# Around a Histidine: A Nanobody Meets a DUF4031 Domain

## The helix at the centre

Let's begin with a histidine. It sits on a helix of our target, a DUF4031 domain-containing protein from Bacteroidota, and it draws in side chains from several parts of the binder at once. Histidine can stack, pack and hydrogen-bond, so it accepts quite different neighbours.

The binder is a nanobody, a single antibody domain that reads its target mainly through three loops. Here are the two chains, each numbered sequentially from its first residue.

Target sequence: MALVRFHWDFFGPDAVPTAEHFCRHVEEFCDREGITRPRTWTSAFPARCVATLECEEAHMRTVRDALRPKRAERIISP

Starting binder sequence: DVQLQASGGGSVQAGGSLRLSCVASQNIDDFNMIGWYRQVPGSQRERVALILFRHIFYAGSVEGRFTISRDNAKNSIYLQMNNLKPEDSAVYYCRAINGYSYWGQGTQVTVSS

That histidine is target His25. In the starting design, binder residues Met33, Leu50 and Leu52 pack on it, while Arg47, from the framework, hydrogen-bonds to it and pairs its charge with target Glu28. Around His25 lies a greasy patch that includes target Phe22, Phe29 and Leu67. To one side, the binder's third loop runs along target Phe10, Phe11 and Gly12.

Keep one thing in mind throughout: the structures are computed, and every shift in binding is a prediction, not a measurement. Each candidate is compared with the best design so far, which I'll call the parent sequence.

## The third loop along Phe11

Our first candidate carries Gly99Glu, in the third loop. Gly99 has no side chain to offer; it meets target Phe11 through a backbone-to-backbone hydrogen bond. What might a long, negatively charged side chain do here? Once the Gly99Glu variant is adopted, the binder is predicted to bind the target more tightly. Glu99 keeps the backbone bond, packs on Phe11 and Lys70, and forms a salt bridge with Lys70. The likely reason is that pairing of opposite charges. Gly99Glu joins the parent sequence.

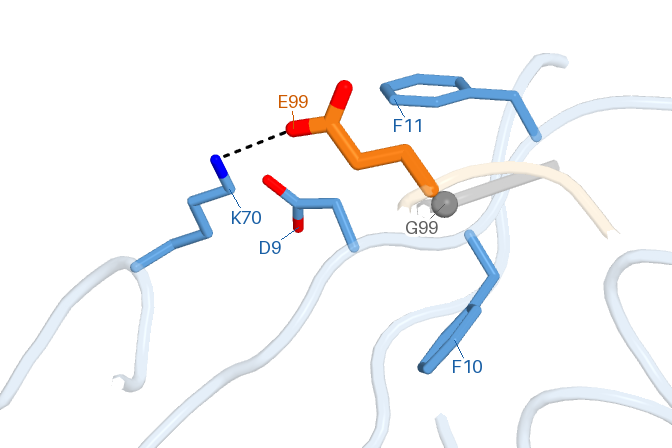
Close-up of Gly99Glu with target residues Asp9, Phe10, Phe11 and Lys70; the old side chain is gray, the new one orange and the target's residues blue. Only one of the repeated predictions is pictured each time, with dashes for its possible hydrogen bonds; the text counts only contacts that most of the models share.

Next door, a candidate pairs two mutations, Tyr100Phe and Ser101Ile. Tyr100 packs on target Phe11 and Gly12, and Ser101 just grazes Thr18. The double variant's predicted grip on the target is far looser than before. The model doesn't settle on a trustworthy arrangement for this pair, so the contacts can't tell us why, or which mutation matters more. The parent sequence stays.

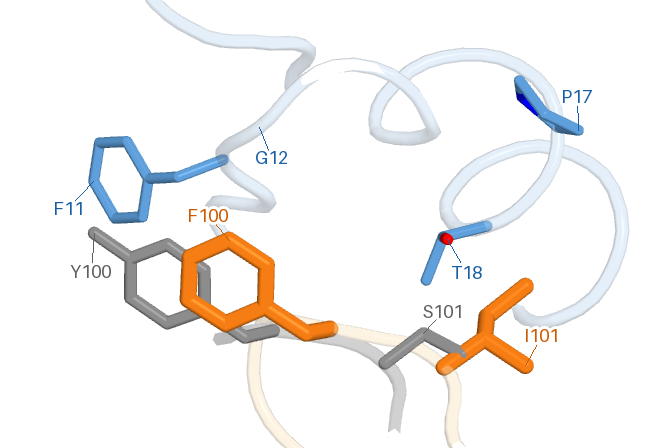
Close-up of Tyr100Phe and Ser101Ile with target residues Phe11, Gly12, Pro17 and Thr18.

## The second loop over the helix

Now to the second loop, with Phe53Ser and Phe57Leu together. Phe53 packs on target Ala66 and Arg68; Phe57 packs on Glu28, Phe29 and Arg32. Predicted binding by this variant trails that of the parent sequence. Ser53 still packs on Ala66 and hydrogen-bonds to its backbone, and binder Asn32 gains a bond to the backbone of Leu67. Leu57 reaches His25, Glu28 and Arg32 but loses Phe29. Perhaps the new hydrogen bonds don't repay the lost aromatic surface, though the two mutations can't be separated. We keep the parent.

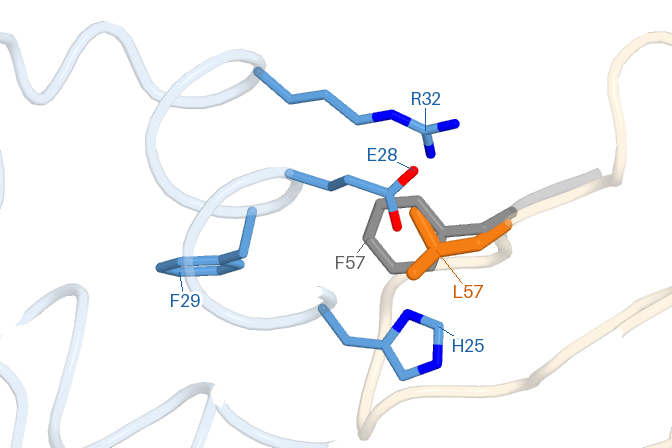
Close-up of Phe57Leu with target residues His25, Glu28, Phe29 and Arg32.

## Between the third loop and its neighbours

Back to position 100, this time alone: Tyr100Arg. The tyrosine, as before, packs on target Phe11 and Gly12. As a result of Tyr100Arg, predicted affinity holds, at about the same level. Arg100 still packs on Phe11 but leaves Gly12. Elsewhere, Arg95 loses a hydrogen bond to Thr18, and Ile97 loses its packing on Phe10. On contacts alone we might expect a cost; possibly the long arginine chain keeps enough of the Phe11 surface covered. With no gain, the mutation isn't carried forward here.

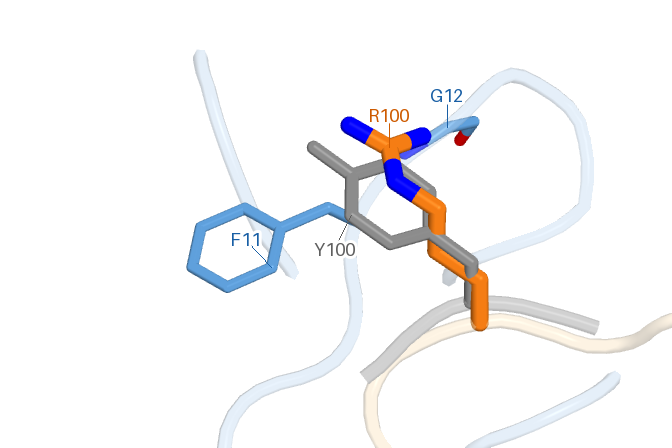
Close-up of Tyr100Arg with target residues Phe11 and Gly12.

The following candidate combines Tyr58Asp, in the second loop, with Ser101Thr, in the third. Tyr58 has no steady contact with the target, and Ser101 only brushes Thr18. Logged: Tyr58Asp with Ser101Thr. Predicted affinity for the target: worsened. Asp58 still touches nothing steadily. Thr101 packs on target Asp14 instead, and Arg95 trades its hydrogen bond to Thr18 for one to His21. These contacts don't explain the drop. The parent is unchanged.

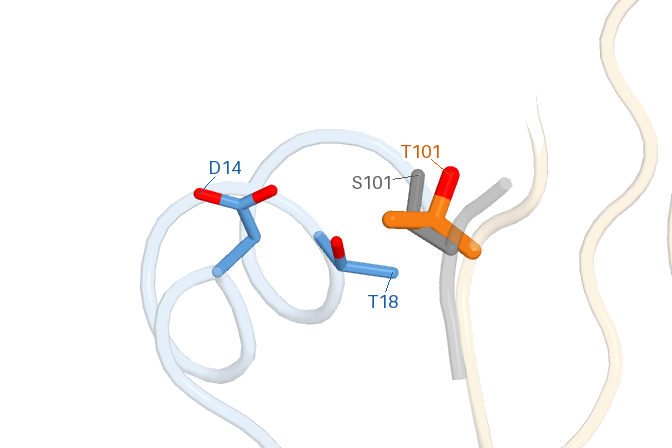
Close-up of Ser101Thr with target residues Asp14 and Thr18.

What if position 99 turns greasy? This candidate has Glu99Ile, along with Asp29Val in the first loop. Glu99 packs on target Phe11 and Lys70, holds the salt bridge with Lys70 and shares the backbone bond with Phe11. The backbone of Asp29 hydrogen-bonds to Arg68. Once this double variant is adopted, the binder is predicted to bind the target far more loosely. Ile99 keeps the backbone bond and the packing on Phe11 but loses Lys70, and Val29 makes no steady contact. An uncharged side chain can't answer the lysine, which is a likely part of the cost; the loss at position 29 may add to it. Glu99 and Asp29 remain in the parent.

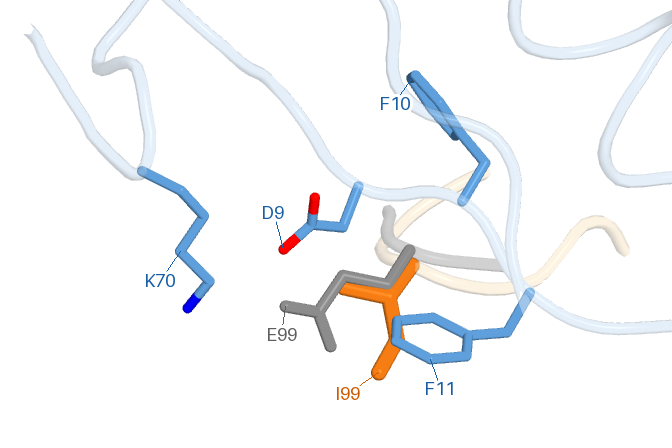
Close-up of Glu99Ile with target residues Asp9, Phe10, Phe11 and Lys70.

## Position 52 and the greasy patch

We move to the middle of the second loop with Leu52Phe, and Tyr100Arg returns beside it. In the current parent, Leu52 packs on target Leu67, while Tyr100 packs on Phe11 and Gly12. This variant's predicted grip on the target is tighter than before. Phe52 now spreads over Phe22, His25, Val26 and Leu67, and neighbouring Phe53 picks up Phe22. Arg100 keeps Phe11. Since Tyr100Arg alone makes no difference, the gain probably owes most to the larger, aromatic side chain at position 52. Both mutations enter the parent sequence.

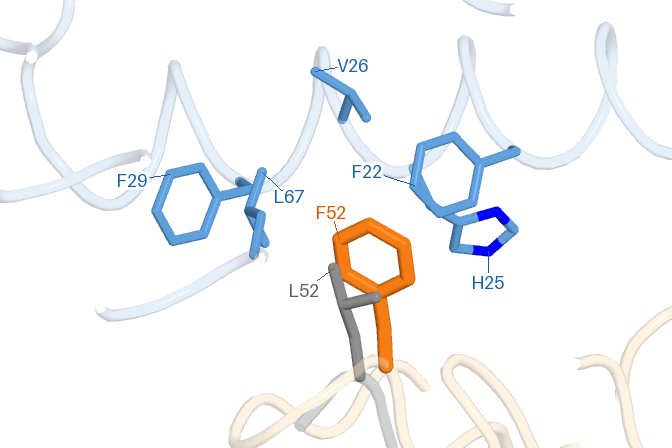
Close-up of Leu52Phe with target residues Phe22, His25, Val26, Phe29 and Leu67.

Staying with this patch, we pair Phe52Gln with Leu50Met. Phe52 covers the residues just described, and Leu50 packs on His25. Predicted binding by the double variant trails that of the parent sequence by a wide margin. Gln52 hydrogen-bonds to His25 and Glu28 but packs only on His25, and Met50 makes no steady contact. Asn32 and Asp29 gain contacts, while Met33 and Tyr37 lose His21 and Phe57 loses Glu28. A polar side chain seems a poor replacement on a greasy surface, though Leu50Met may share the blame. The parent holds its place.

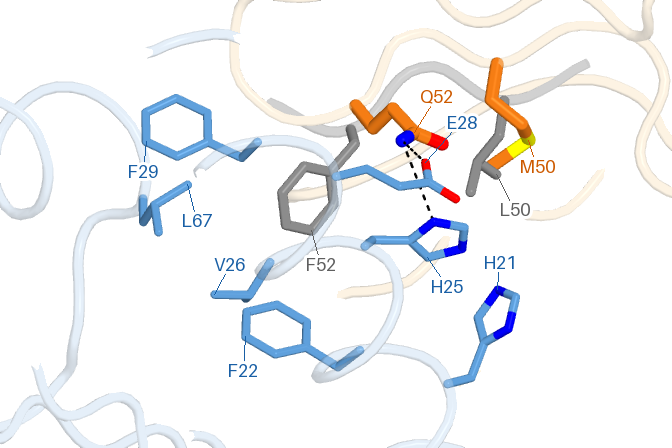
Close-up of Phe52Gln and Leu50Met with target residues His21, Phe22, His25, Val26, Glu28, Phe29 and Leu67.

## The first loop beside His25

The first loop gives us Asp29Ser with Met33Leu. Asp29 has no steady contact in this parent; Met33 packs on target His21, Phe22 and His25. As a result of the two mutations, predicted affinity increases. Yet Leu33 packs on His25 alone, and Ser29 touches nothing steadily. The neighbours shift: Arg47 gains His21, Phe52 gains Phe29 and His55 gains Arg32, while Phe57 gives up Glu28 and Arg32. Perhaps the differently shaped leucine lets those neighbours settle closer, but nothing here isolates either mutation. Both become part of the parent.

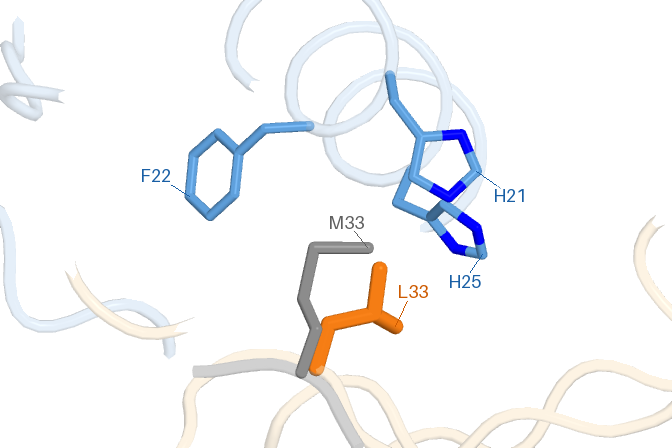
Close-up of Met33Leu with target residues His21, Phe22 and His25.

## Side chains around the patch

Phe53Val comes by itself. Phe53, in the second loop, packs on target Phe22, Ala66 and Leu67. Logged: Phe53Val. Predicted affinity for the target: worsened. Val53 holds on to Ala66 and Leu67 but no longer reaches Phe22, even as Asn32 gains a hydrogen bond to the backbone of Leu67. Valine is smaller and not aromatic, which is the likely reason. Phe53 stays.

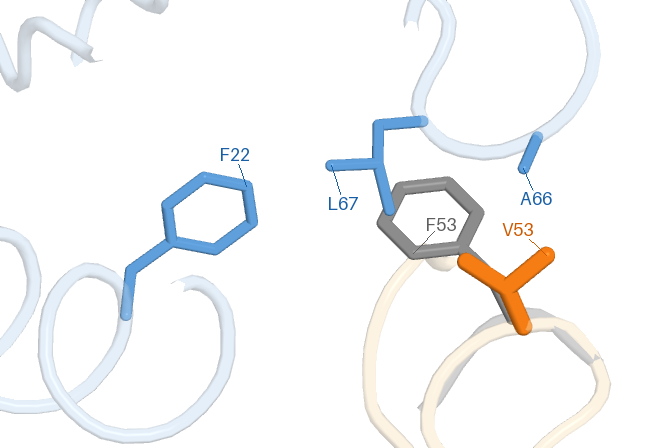
Close-up of Phe53Val with target residues Phe22, Ala66 and Leu67.

Here position 33 turns back, in Leu33Met, joined by Asn98Ser in the third loop. Leu33 packs on His25; Asn98 makes slight contact with Phe10. Once this variant is adopted, the binder is predicted to bind the target more loosely. Met33 regains His21 and Phe22, Phe57 regains Glu28 and Arg32, and Arg95 bonds to Thr18 again. Against that, Phe52 loses Phe29 and His55 no longer packs on Glu33. Ser98 touches Phe10 as lightly as before. More contact at position 33 evidently isn't enough, and the contacts don't settle why. The parent keeps Leu33 and Asn98.

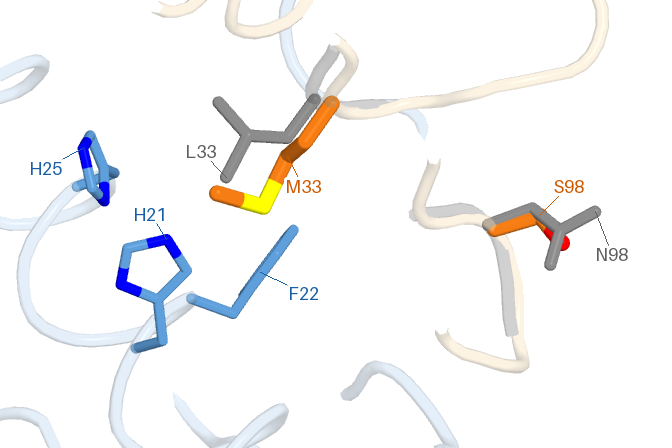
Close-up of Leu33Met and Asn98Ser with target residues His21, Phe22 and His25.

## The charged end of the helix

Further along the helix we try His55Tyr. His55, in the second loop, packs on target Phe29, Arg32 and Glu33, and hydrogen-bonds to Glu33. The His55Tyr variant's predicted grip on the target is looser than before. Tyr55 keeps Phe29 and the hydrogen bond but loses its packing on Arg32 and Glu33, and Phe52 loses Phe29. The bond alone seems insufficient; the lost packing is the likelier cost. The histidine stays.

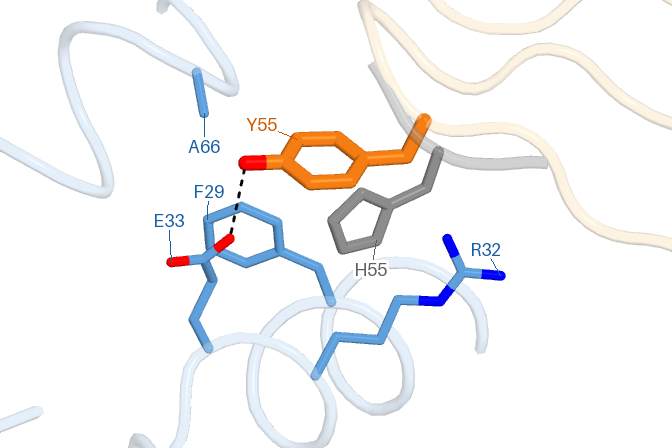
Close-up of His55Tyr with target residues Phe29, Arg32, Glu33 and Ala66.

Arg54Lys and His55Leu arrive together. Arg54 forms a salt bridge with Glu33 and packs on Ala66; His55 makes the contacts we have just seen. Predicted binding by this variant trails that of the parent sequence. Lys54 keeps the positive charge but finds no steady partner, and Leu55 packs only on Phe29. Phe52 again loses Phe29. Leucine's side chain can't hydrogen-bond to Glu33, so the binder probably loses its hold there at both positions. Neither mutation is kept.

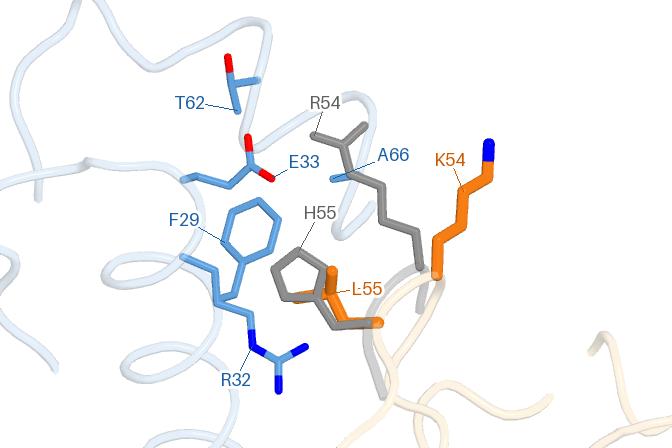
Close-up of His55Leu and Arg54Lys with target residues Phe29, Arg32, Glu33, Thr62 and Ala66.

## Return to the patch and its borders

How much does one hydroxyl matter? Phe52Tyr asks exactly that. Phe52 packs on target Phe22, His25, Val26, Phe29 and Leu67. As a result of Phe52Tyr, predicted affinity decreases sharply. Tyr52 packs on His25 and Phe29 and hydrogen-bonds to Arg32, leaving the rest of the patch. Ser29 gains a backbone bond to Arg68, and Phe57 loses His25. The added polar group likely suits this greasy surface badly. Phe52 remains.

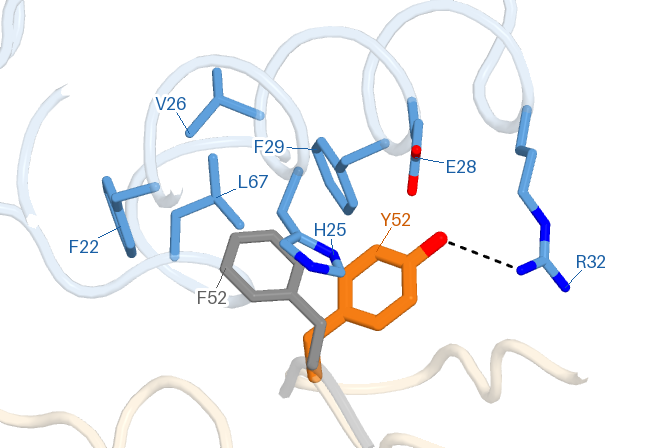
Close-up of Phe52Tyr with target residues Phe22, His25, Val26, Glu28, Phe29, Arg32 and Leu67.

Two border positions change in Ile56Leu with Ser101Gly. The backbone of Ile56 hydrogen-bonds to target Arg32, and Ser101 now packs on Thr18. Logged: Ile56Leu with Ser101Gly. Predicted affinity for the target: much worsened. Leu56 keeps its backbone bond, while Gly101, lacking a side chain, hardly meets Thr18. Arg47 loses His21, Phe52 loses Phe29 and His55 loses Arg32. Those losses fit the direction, but they don't fully explain so large a drop. The parent stands.

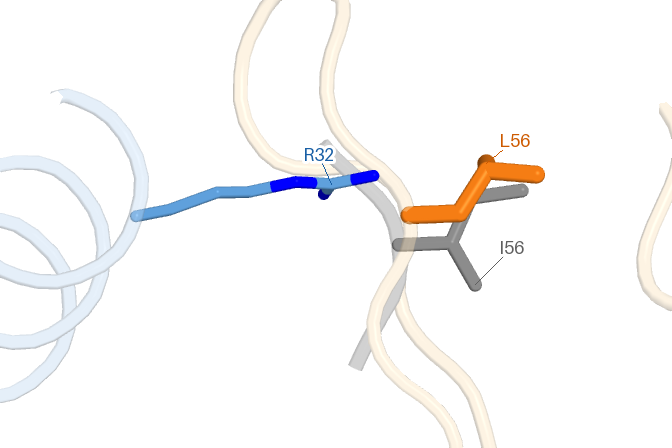
Close-up of Ile56Leu with target residue Arg32.

Next, Arg54Ser and Ile97Asn. Arg54 holds Glu33 and Ala66; Ile97, in the third loop, packs on Phe10 and Thr18. Once this double variant is adopted, the binder is predicted to bind the target much more loosely. Ser54 makes no steady contact, and Asn97 has only a faint touch on Thr18. Arg95 gains a hydrogen bond to His21, but Tyr37 and Arg47 lose their contacts with that residue. A lost charge pair and a polar group in place of a greasy one are both plausible causes, and we can't divide them. The parent is kept.

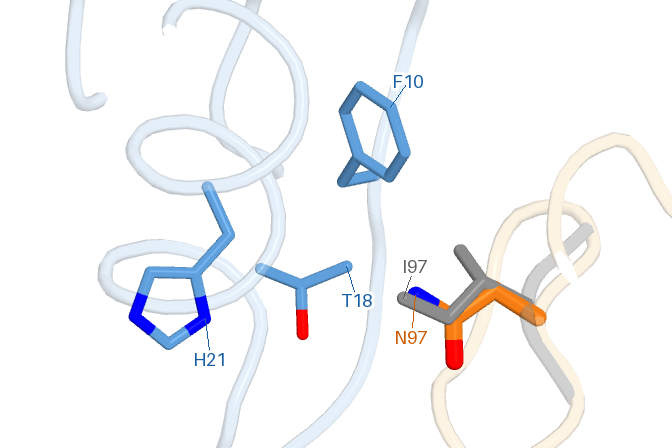
Close-up of Ile97Asn with target residues Phe10, Thr18 and His21.

Then come Phe52Leu and His55Asn. Phe52 spans the greasy patch, and His55 holds Phe29, Arg32 and Glu33. The double variant's predicted grip on the target is far looser than before. Leu52 packs on His25 and Leu67 only, and Asn55 on Phe29 only. Phe57 regains Glu28 and Arg32 but loses His25; Arg47 loses His21 and Phe53 loses Phe22. Smaller side chains at both positions probably leave too much uncovered, with the shares unknown. The parent sequence again remains.

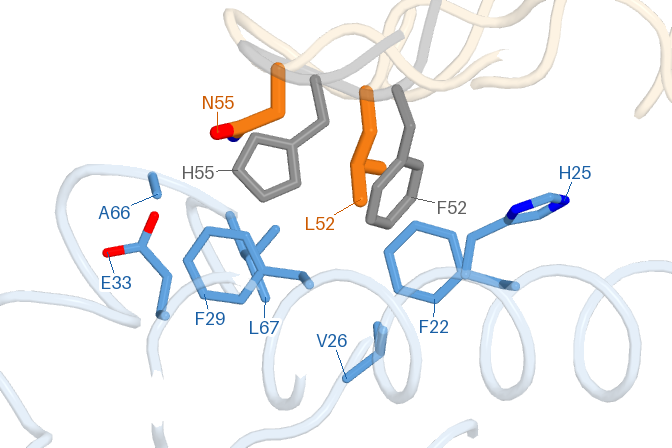
Close-up of Phe52Leu and His55Asn with target residues Phe22, His25, Val26, Phe29, Glu33, Ala66 and Leu67.

## The whole interface

That leaves the parent built from Gly99Glu, Leu52Phe, Tyr100Arg, Asp29Ser and Met33Leu as the overall best. It is predicted to bind far more tightly than the starting design, though whether it binds at all is untested.

Final binder sequence: DVQLQASGGGSVQAGGSLRLSCVASQNISDFNLIGWYRQVPGSQRERVALIFFRHIFYAGSVEGRFTISRDNAKNSIYLQMNNLKPEDSAVYYCRAINERSYWGQGTQVTVSS

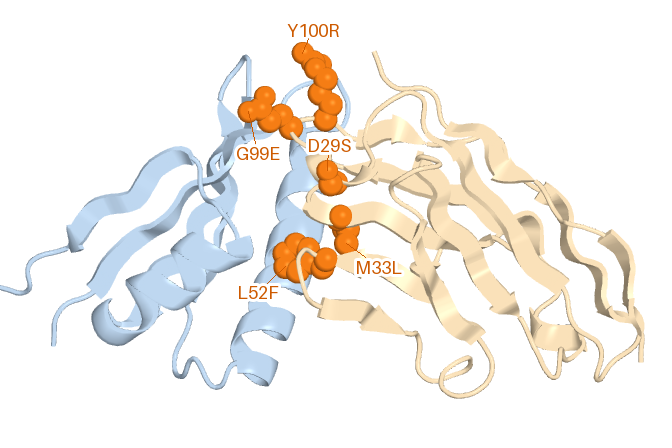
The whole final complex, with the target pale blue, the binder pale orange and the side chains that differ from the start as orange spheres.

## What this target wants from a binder

The predictions favor a large, purely greasy aromatic at binder position 52, spread over Phe22, His25, Val26, Phe29 and Leu67. Tyrosine alone does far worse there, and glutamine and leucine also fare badly in company with other mutations. Position 53 favors phenylalanine too: valine alone costs affinity, and serine falls short in a pair.

At position 99, the predictions favor a negative charge facing Lys70. At position 55 they favor histidine, which combines packing with a hydrogen bond to Glu33; tyrosine alone is worse, and leucine and asparagine fail in pairs. Arg54 looks valuable for its salt bridge with Glu33, and Ile97 for its greasy contact with Phe10 and Thr18, but both were tested only alongside other changes.

Leucine at position 33 looks preferable to methionine, again with a partner mutation each time. Position 100 tolerates tyrosine or arginine. Serine at 101 is best left alone, since every replacement tried came in a losing pair.

What should we avoid? Polar groups over the greasy patch, smaller side chains where an aromatic covers it, and the loss of charged partners for Lys70 and Glu33. And we shouldn't simply chase more contacts: at position 33, the residue that touches more of the target is not the one the predictions favor.